# Designing a nanobody against ribosomal protein bS6

The target is bacterial small ribosomal subunit protein bS6.

Target sequence: MPLYETMLIARQDLSPAQVDELAAGYAKIITDGDGTVLKTDNWGLKTLGYRIQKNKKGHYVLFNFDTQSPALLEMERLMRLSEDVLRYISVKVDAFAVEEEEPETTDEKKEAA

Starting nanobody (VHH), numbered sequentially along the chain: QVQLVESGGGLVQAGGSLRLSCAASRRTLSNYAMAWFRQAPGKEREFVAKIRWLIGLTTYGDSVKGRFTISRDKGKNTVYLQMDSLKPEDTAVYYCAAAGPFIRRVRESNVLYWGQGTQVTVSS

Co-folded model of the target and the binder:
Amino acid sequence: MPLYETMLIARQDLSPAQVDELAAGYAKIITDGDGTVLKTDNWGLKTLGYRIQKNKKGHYVLFNFDTQSPALLEMERLMRLSEDVLRYISVKVDAFAVEEEEPETTDEKKEAA
Amino acid sequence: QVQLVESGGGLVQAGGSLRLSCAASRRTLSNYAMAWFRQAPGKEREFVAKIRWLIGLTTYGDSVKGRFTISRDKGKNTVYLQMDSLKPEDTAVYYCAAAGPFIRRVRESNVLYWGQGTQVTVSS
């Protein structure tokens, strides 16, 4: 199945719990469409490089999906209708980027492999 | 796939400015996070700046914050690094790099495409 990275940017006044619930709802749309949610990564509240609908900040949530496009398109349709979603962007990818989880914060990060 | 070509390097006096360019061919840069790295002689490559085009985020290394600005020109498929208040310690080969569109941290290990580099020399 195709692989997608989807970034969801949610309005700034949501609580972390509300963001988690929103993300889980969109993930369920993918799984209901026989897709797989490989990662849900909440980046937290970030200052936008440019404003979206008068918002200066947004909650960023990254999804990794293994799904066919109809499930993805349905999820995006619902995101477009939501008043909680400022922006969403999906990109079809050949492979997901490997991110090291917070290791013990050693100088290894600075050494780069 | 993507071919990256840097330009704009050269010799400049301390306190001066340069603008580096990174032009892409064969593919649009819109689906990539774009970054600049630099490598001084005898040192490891060092992250300088990145721009994640699709999500509007920019990030700078501590040693260049406030002096360097990364930007893009969608019409020319080009990423720029404006370098102001240059210091001799900024002397290095500067590399353009492309990584996944939503990567949190760009590291040498997760760069997809490298440019060949452009030399910047800052004299005192």
């Amino acid at each position: 199945m195709p692989l997608y990275e989807t970034m969801l940017i949610a309005r700034q006044d949501l609580s972390p719990a509300q963001v988690d619930e929103l993300a889980a709802g969109y993930a369920k749309i993918i799984t209901d469409g026989d897709g797989t949610v490989l990662k849900t990564d909440n980046w937290g509240l970030k200052t936008l490089g440019y404003r979206i609908q008068k918002n200066k900040k947004g909650h960023y949530v990254l999804f990794n999906f293994d799904t066919q496009s109809p499930a993805l398109l349905e999820m995006e349709r619902l995101m477009r209708l939501s008043e909680d979603v400022l922006r969403y962007i999906s990109v079809k990818v050949d492979a997901f980027a490997v991110e090291e989880e917070e290791p013990e914060t050693t100088d290894e990060k600075k050494e780069a492999a | 796939q993507v071919q990256l070509v840097e330009s704009g390097g050269g010799l400049v006096q301390a306190g001066g400015s340069l603008r580096l360019s990174c032009a892409a061919s064969r593919r649009t840069l819109s689906n990539y996070a774009m970054a600049w790295f630099r490598q001084a002689p005898g040192k490891e490559r060092e992250f300088v700046a990145k721009i994640r085009w699709l999500i509007g985020l920019t990030t700078y290394g501590d040693s260049v914050k406030g002096r360097f600005t990364i930007s893009r020109d969608k019409g020319k498929n080009t990423v720029y690094l404006q370098m102001d208040s240059l210091k001799p310690e900024d002397t290095a080969v500067y590399y353009c790099a492309a990584a996944g569109p939503f990567i949190r941290r760009v590291r040498e290990s997760n760069v997809l495409y490298w440019g060949q580099g452009t030399q910047v020399t800052v004299s005192s």

Every structure and every verdict on binding here comes from a computed prediction of the interface, and none from a measurement.

## The CDR2 loop

Round 1 makes L54E+I55N in the binder's CDR2, and the result ranks worse than its parent, the starting design. Two hydrophobic side chains become an acid and an amide, both costlier to take out of water. Neither design is placed reliably on the target, however, so contacts cannot explain the result. The starting design remains the parent.

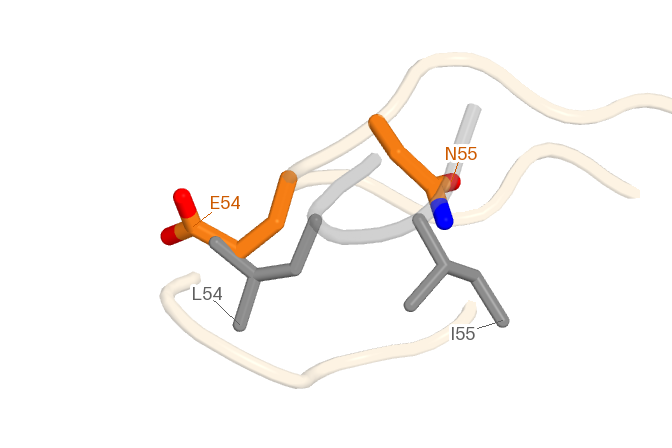
L54E+I55N, with the parent laid onto the new pose, old side chains in gray and new ones in orange; target residues, blue in close-ups, are too distant to appear here. In every panel, a dashed line is a polar contact in that particular model; the text follows the consensus of the predictions, so the two can differ.

Round 2 tries L57I, also in CDR2, and is predicted to diminish binding. Isoleucine keeps leucine's size and greasiness but branches closer to the backbone. With both poses uncertain, there is no telling whether that shape is the cause, and the change is dropped.

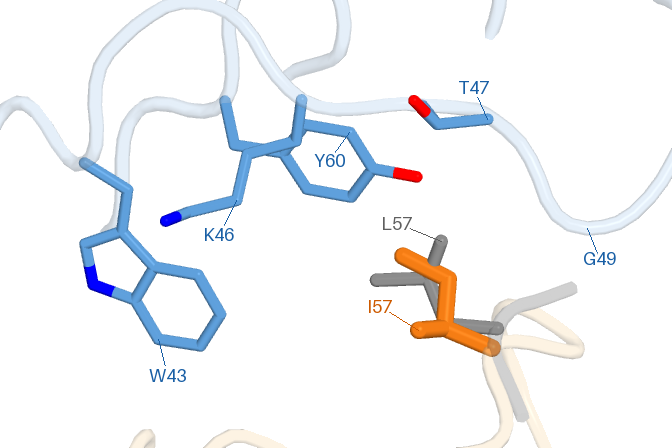
L57I beside target residues W43, K46, T47, G49 and Y60.

In round 3, I55Q+L57Q ranks worse. Glutamine puts a polar amide at each of these formerly hydrophobic CDR2 positions. The loop may need a nonpolar surface, but the docking is too doubtful to confirm this, and the two changes cannot be judged separately. Neither is kept.

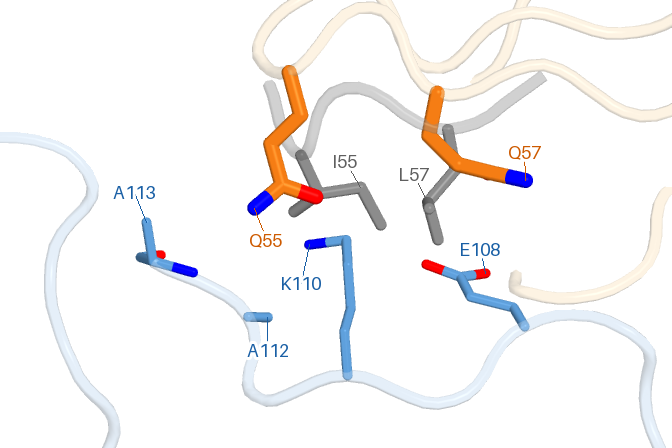
I55Q+L57Q with target residues E108, K110, A112 and A113, the parent overlaid on the new pose.

## CDR2 and CDR3 together

Round 4 pairs a CDR2 change with one in CDR3, R52Q+F102I, and the pair ranks worse. The binder gives up a positive charge and trades an aromatic ring for a smaller, branched side chain. No dependable complex shows which matters, and the parent stays as it is.

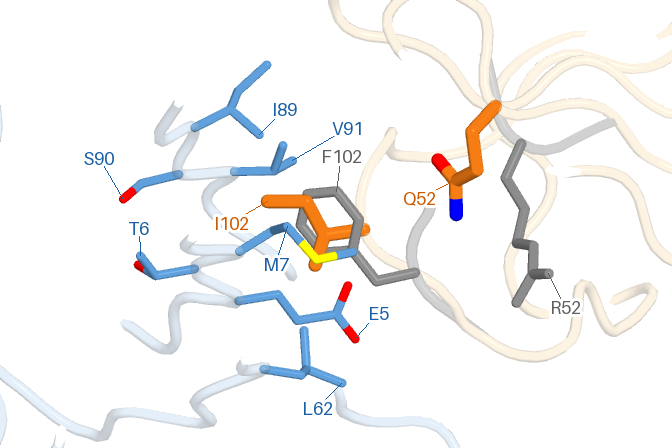
R52Q+F102I with target residues including E5, M7, L62, I89 and V91.

R104I+S109N, in round 5, is predicted to diminish binding. Within CDR3, a long, charged side chain becomes hydrophobic and a small hydroxyl group becomes an amide. Losing a positive charge could matter against an acidic target, though the unsettled poses reveal no particular partner. Both changes are discarded.

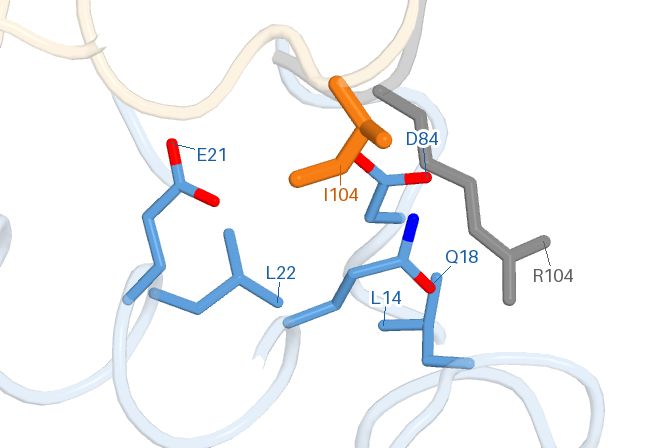
R104I with target residues L14, Q18, E21, L22 and D84, the parent overlaid on the new pose.

Round 6 returns to CDR2 with L54V, which ranks worse. Valine is still nonpolar but is a carbon shorter than leucine. The binder's placement remains ambiguous, leaving the result without a structural explanation, and L54 stays.

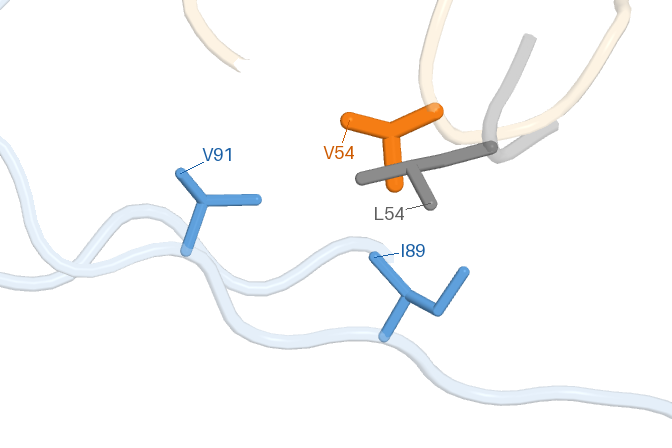
L54V near target residues I89 and V91.

With I103Y in round 7, the design ranks worse than the parent. This CDR3 position gains a bulky ring and a hydroxyl group, but the model gives no trustworthy account of what they meet. Isoleucine is retained.

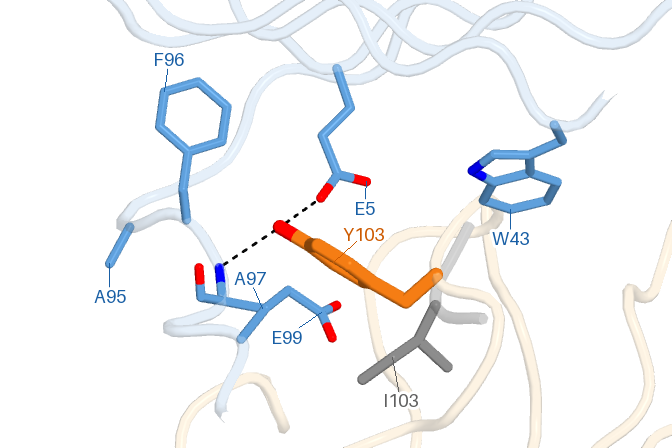
I103Y among target residues E5, W43, A95, F96, A97 and E99.

Round 8 tests R104V, and the change is predicted to diminish binding. Unlike round 5, it isolates the CDR3 arginine. Both results fit a preference for length or positive charge at position 104, an inference that has no reliable pose behind it. The parent keeps R104.

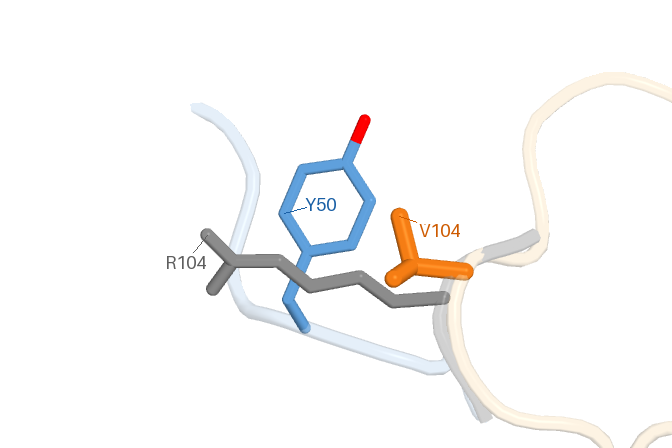
R104V with target residue Y50, the parent overlaid on the new pose.

F102S ranks worse in round 9. Serine replaces a large hydrophobic ring in CDR3 with a small polar group, plausibly leaving less surface to bury. The docking is again too uncertain to check this, and the change is set aside.

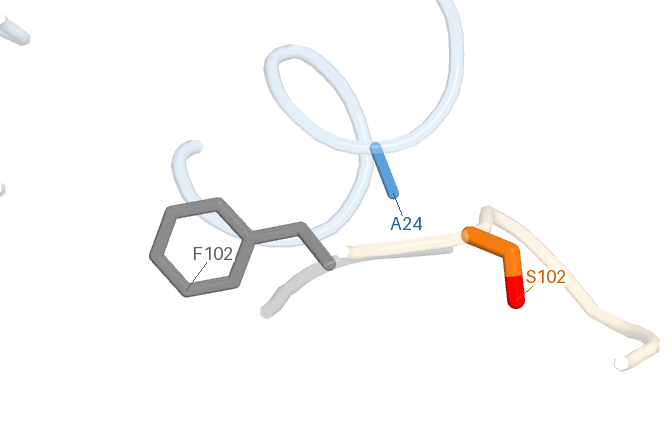
F102S with target residue A24, the parent overlaid on the new pose.

Round 10 introduces L57P and ranks worse. Proline restricts the CDR2 backbone and removes its amide hydrogen at this position. No credible contacts explain the outcome, but leucine has now fared better than isoleucine, proline and, in a pair, glutamine. The starting design is still the parent.

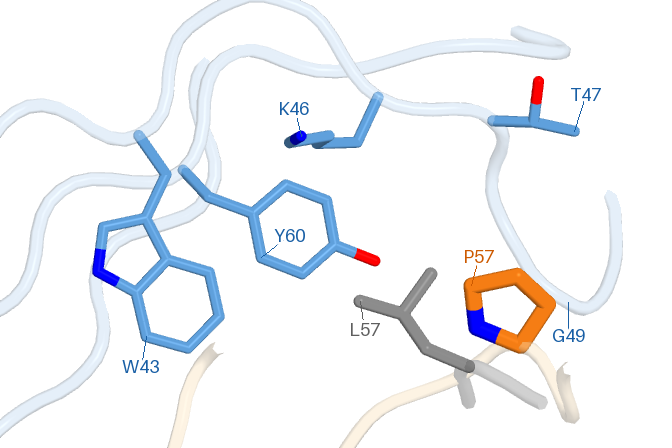
L57P beside target residues W43, K46, T47, G49 and Y60.

Round 11 makes G56I in CDR2, and the design ranks far better. Where the glycine version had no well-defined placement, the binder now settles on the target. Its I56 nestles against target loop residues G49, Y50 and I52 and against R87 on a strand, while its backbone hydrogen-bonds to the backbone of target G49. Glycine has no side chain to offer this patch. Isoleucine probably supplies the missing nonpolar surface, and may also steady the loop by limiting backbone motion. The G56I design becomes the parent.

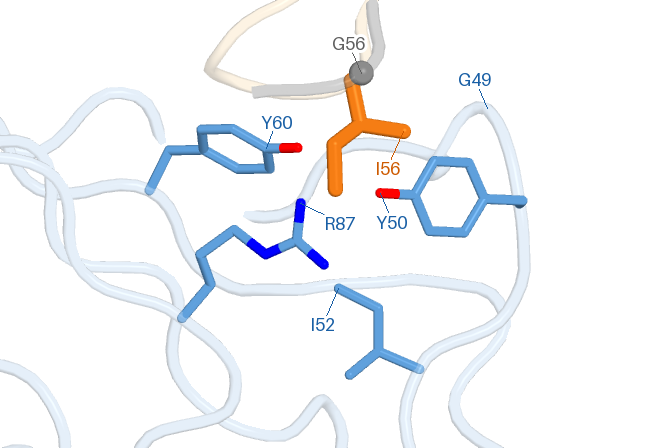
G56I with target residues G49, Y50, I52, Y60 and R87.

In round 12, the CDR3 change R105Y ranks about the same as the new parent. The arginine lies against target E111, and the tyrosine lies against target E108 instead, both in the acidic C-terminal tail. An arginine near a glutamate need not form a salt bridge, and here the contact is only packing. That may be why the charge is dispensable. With nothing gained, R105 stays.

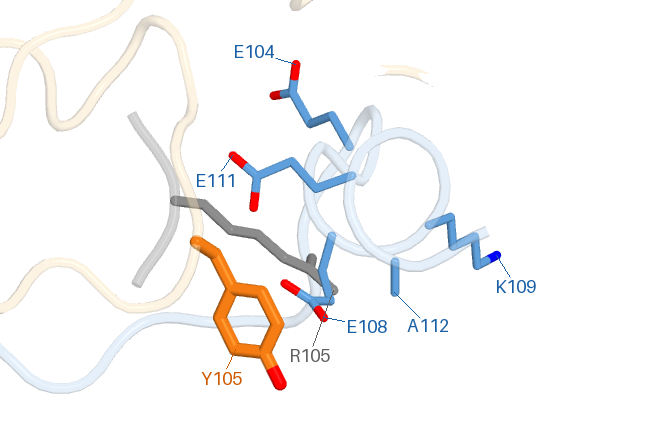
R105Y with target residues E104, E108, K109, E111 and A112.

Round 13 tries I56V in CDR2 and leaves predicted binding essentially unchanged. Valine keeps the backbone hydrogen bond to target G49 and the packing against G49, Y50 and R87, while exchanging target I52 for L48. Elsewhere, binder V106 gains a backbone hydrogen bond to target E111. The site seems to accept either of these hydrophobic, beta-branched side chains. I56 is carried forward.

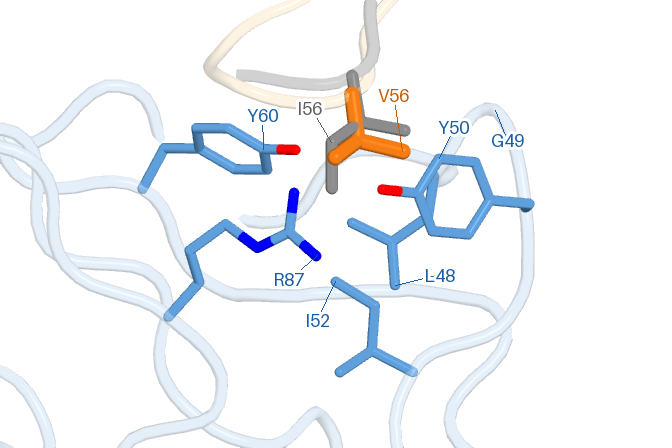
I56V with target residues L48, G49, Y50, I52, Y60 and R87.

## CDR3 and the target's strands

F102N, in round 14, ranks far worse. In the parent, the F102 ring rests on target strand residues E5, M7, L62, I89 and V91, a largely hydrophobic surface. With asparagine, the binder no longer has a reliable placement at all. A short amide is presumably a poor cover for this patch, since it would shed water with few hydrogen bonds in return. The change is rejected.

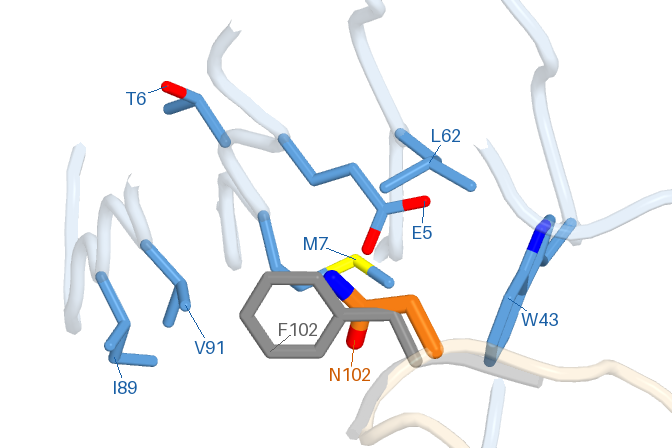
F102N, with the variant laid onto the parent's pose, near target residues including E5, M7, L62, I89 and V91.

Round 15 combines F102L+S109G in CDR3 and is predicted to boost binding. Leucine preserves the contacts with target E5, M7, L62 and V91, though not I89, so the patch does not require an aromatic ring. Binder position 109 makes no persistent contact as either serine or glycine. Leucine may fit the strands more comfortably, or glycine may let the loop relax, but the pair does not separate these possibilities. Both changes enter the parent.

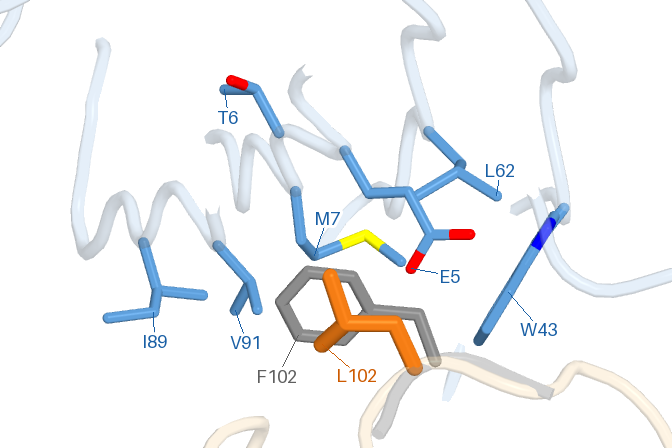
F102L with target residues E5, T6, M7, W43, L62, I89 and V91.

In round 16, R104K ranks level with the parent. The CDR3 arginine forms a salt bridge with target D41, leans on target W43 and makes a backbone hydrogen bond to target E99. Lysine retains the salt bridge and the W43 contact without the E99 bond. A positive charge on a long, flexible stem thus appears to be what counts, consistent with the poorer showing of isoleucine and valine on the starting design. R104 remains.

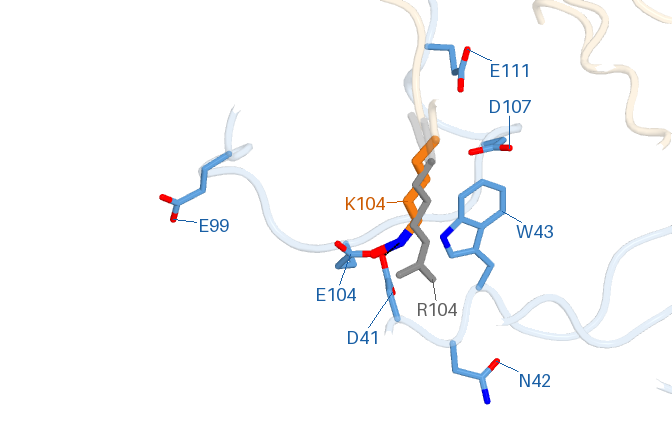
R104K with target residues including D41, N42, W43 and E99.

Round 17 makes L102V+N110T, both in CDR3, and is predicted to diminish binding sharply. V102 only grazes target E5, losing leucine's hold on M7, L62 and V91. Binder N110 had brushed target V98 and E99, whereas threonine finds no lasting partner.

The whole pose also moves. Binder I103 comes to rest on target E5 and M7, and binder I56 gains a backbone hydrogen bond to target Y60, but binder R104 loses both its D41 salt bridge and its W43 packing. One reading is that valine is too short for the hydrophobic patch, and the loop rearranges at the arginine's expense. N110T may contribute too, and neither change is kept.

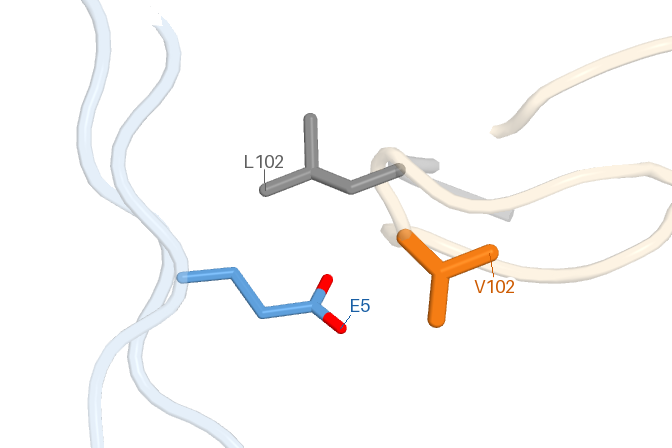
L102V with target residue E5, the parent overlaid on the new pose.

## CDR1 and the start of CDR2

Round 18 brings N31R+W53V, in CDR1 and CDR2 respectively, and ranks better. Neither position holds a consistent contact with the target before or after. The new contacts arise at the target's tail, where binder K50 hydrogen-bonds to the backbone of A112 and binder R105 meets A113. Adding a positive charge might suit the acidic target, and removing a bulky tryptophan might let neighboring loops adjust. The contacts establish neither explanation, and neither change can take the credit alone. Both pass into the parent.

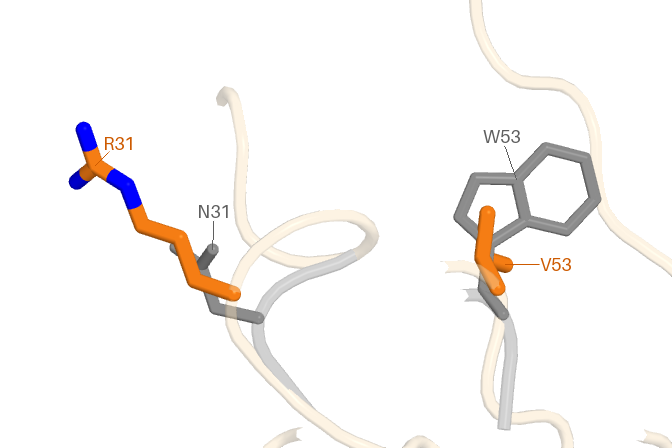
N31R+W53V, with no target residue near enough to be drawn.

In round 19, R52Q in CDR2 is predicted to boost binding. The arginine makes only glancing contact with target W43 and A113, and glutamine keeps just the light touch on W43. Elsewhere, binder I56 gains a backbone hydrogen bond to target Y60. Binder F47 and K50 stop touching target E111, and K50 loses its bond to target A112.

The smaller, neutral side chain may let CDR2 seat better, at an affordable cost in tail contacts. The same change was part of a losing pair in round 4, on a different parent, which shows why a pair's result should not be assigned to each member. R52Q is kept.

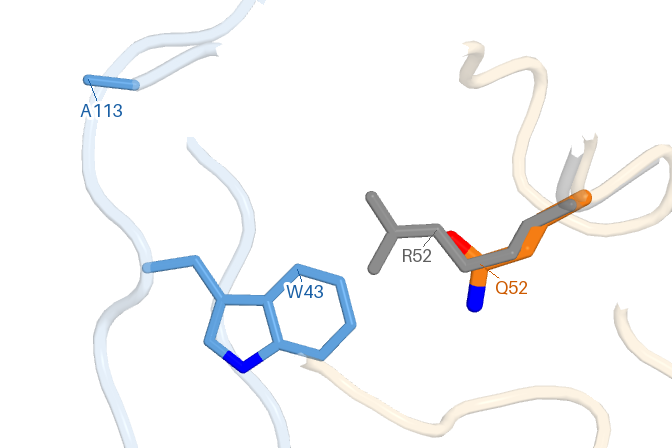
R52Q with target residues W43 and A113.

## The whole interface

The best design is the one from round 19. It carries N31R+R52Q+W53V+G56I+F102L+S109G, ranks far better than the start and has a confidently predicted interface.

Final sequence: QVQLVESGGGLVQAGGSLRLSCAASRRTLSRYAMAWFRQAPGKEREFVAKIQVLIILTTYGDSVKGRFTISRDKGKNTVYLQMDSLKPEDTAVYYCAAAGPLIRRVREGNVLYWGQGTQVTVSS

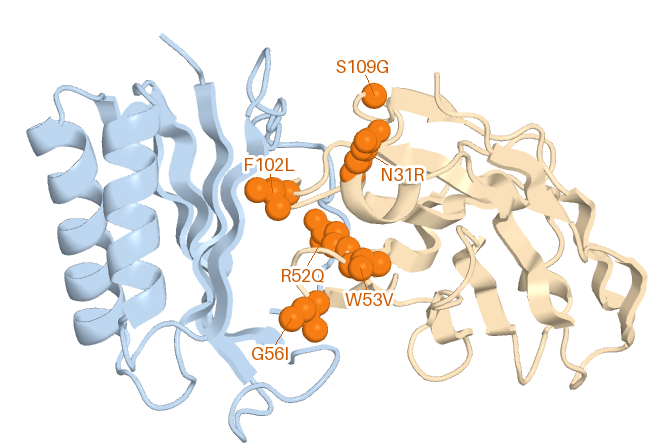
The whole final complex, with the target in pale blue, the binder in pale orange and side chains that differ from the start as orange spheres.

In CDR2, the predictions favor a hydrophobic run at binder positions 55 to 57. Position 56 does best with isoleucine or valine, placed against the target loop around G49 and Y50 with a backbone hydrogen bond to G49. Binder I55 covers target M7, W43 and Y60, and binder L57 meets target W43, K46 and Y60. Both I55 and I56 add backbone hydrogen bonds to target Y60.

In CDR3, they favor a nonpolar side chain with enough reach at position 102, either leucine or phenylalanine. The final L102 lies across target E5, T6, M7, L62 and V91, with binder P101 beside it on V91. Position 104 calls for arginine or lysine, able to lie along target W43 and pair with target D41. Contacts with the target's tail appear more negotiable, and glutamine is preferred to arginine at binder position 52 in this setting.

The predictions argue against glycine at binder position 56, isoleucine or proline at 57, small polar residues at 102 and short hydrophobic ones at 104. L54V and I103Y are also disfavored, though only tested on the starting design. On the weaker evidence of paired changes, they also discourage polar replacements at 54, 55 and 57, and valine or isoleucine at 102.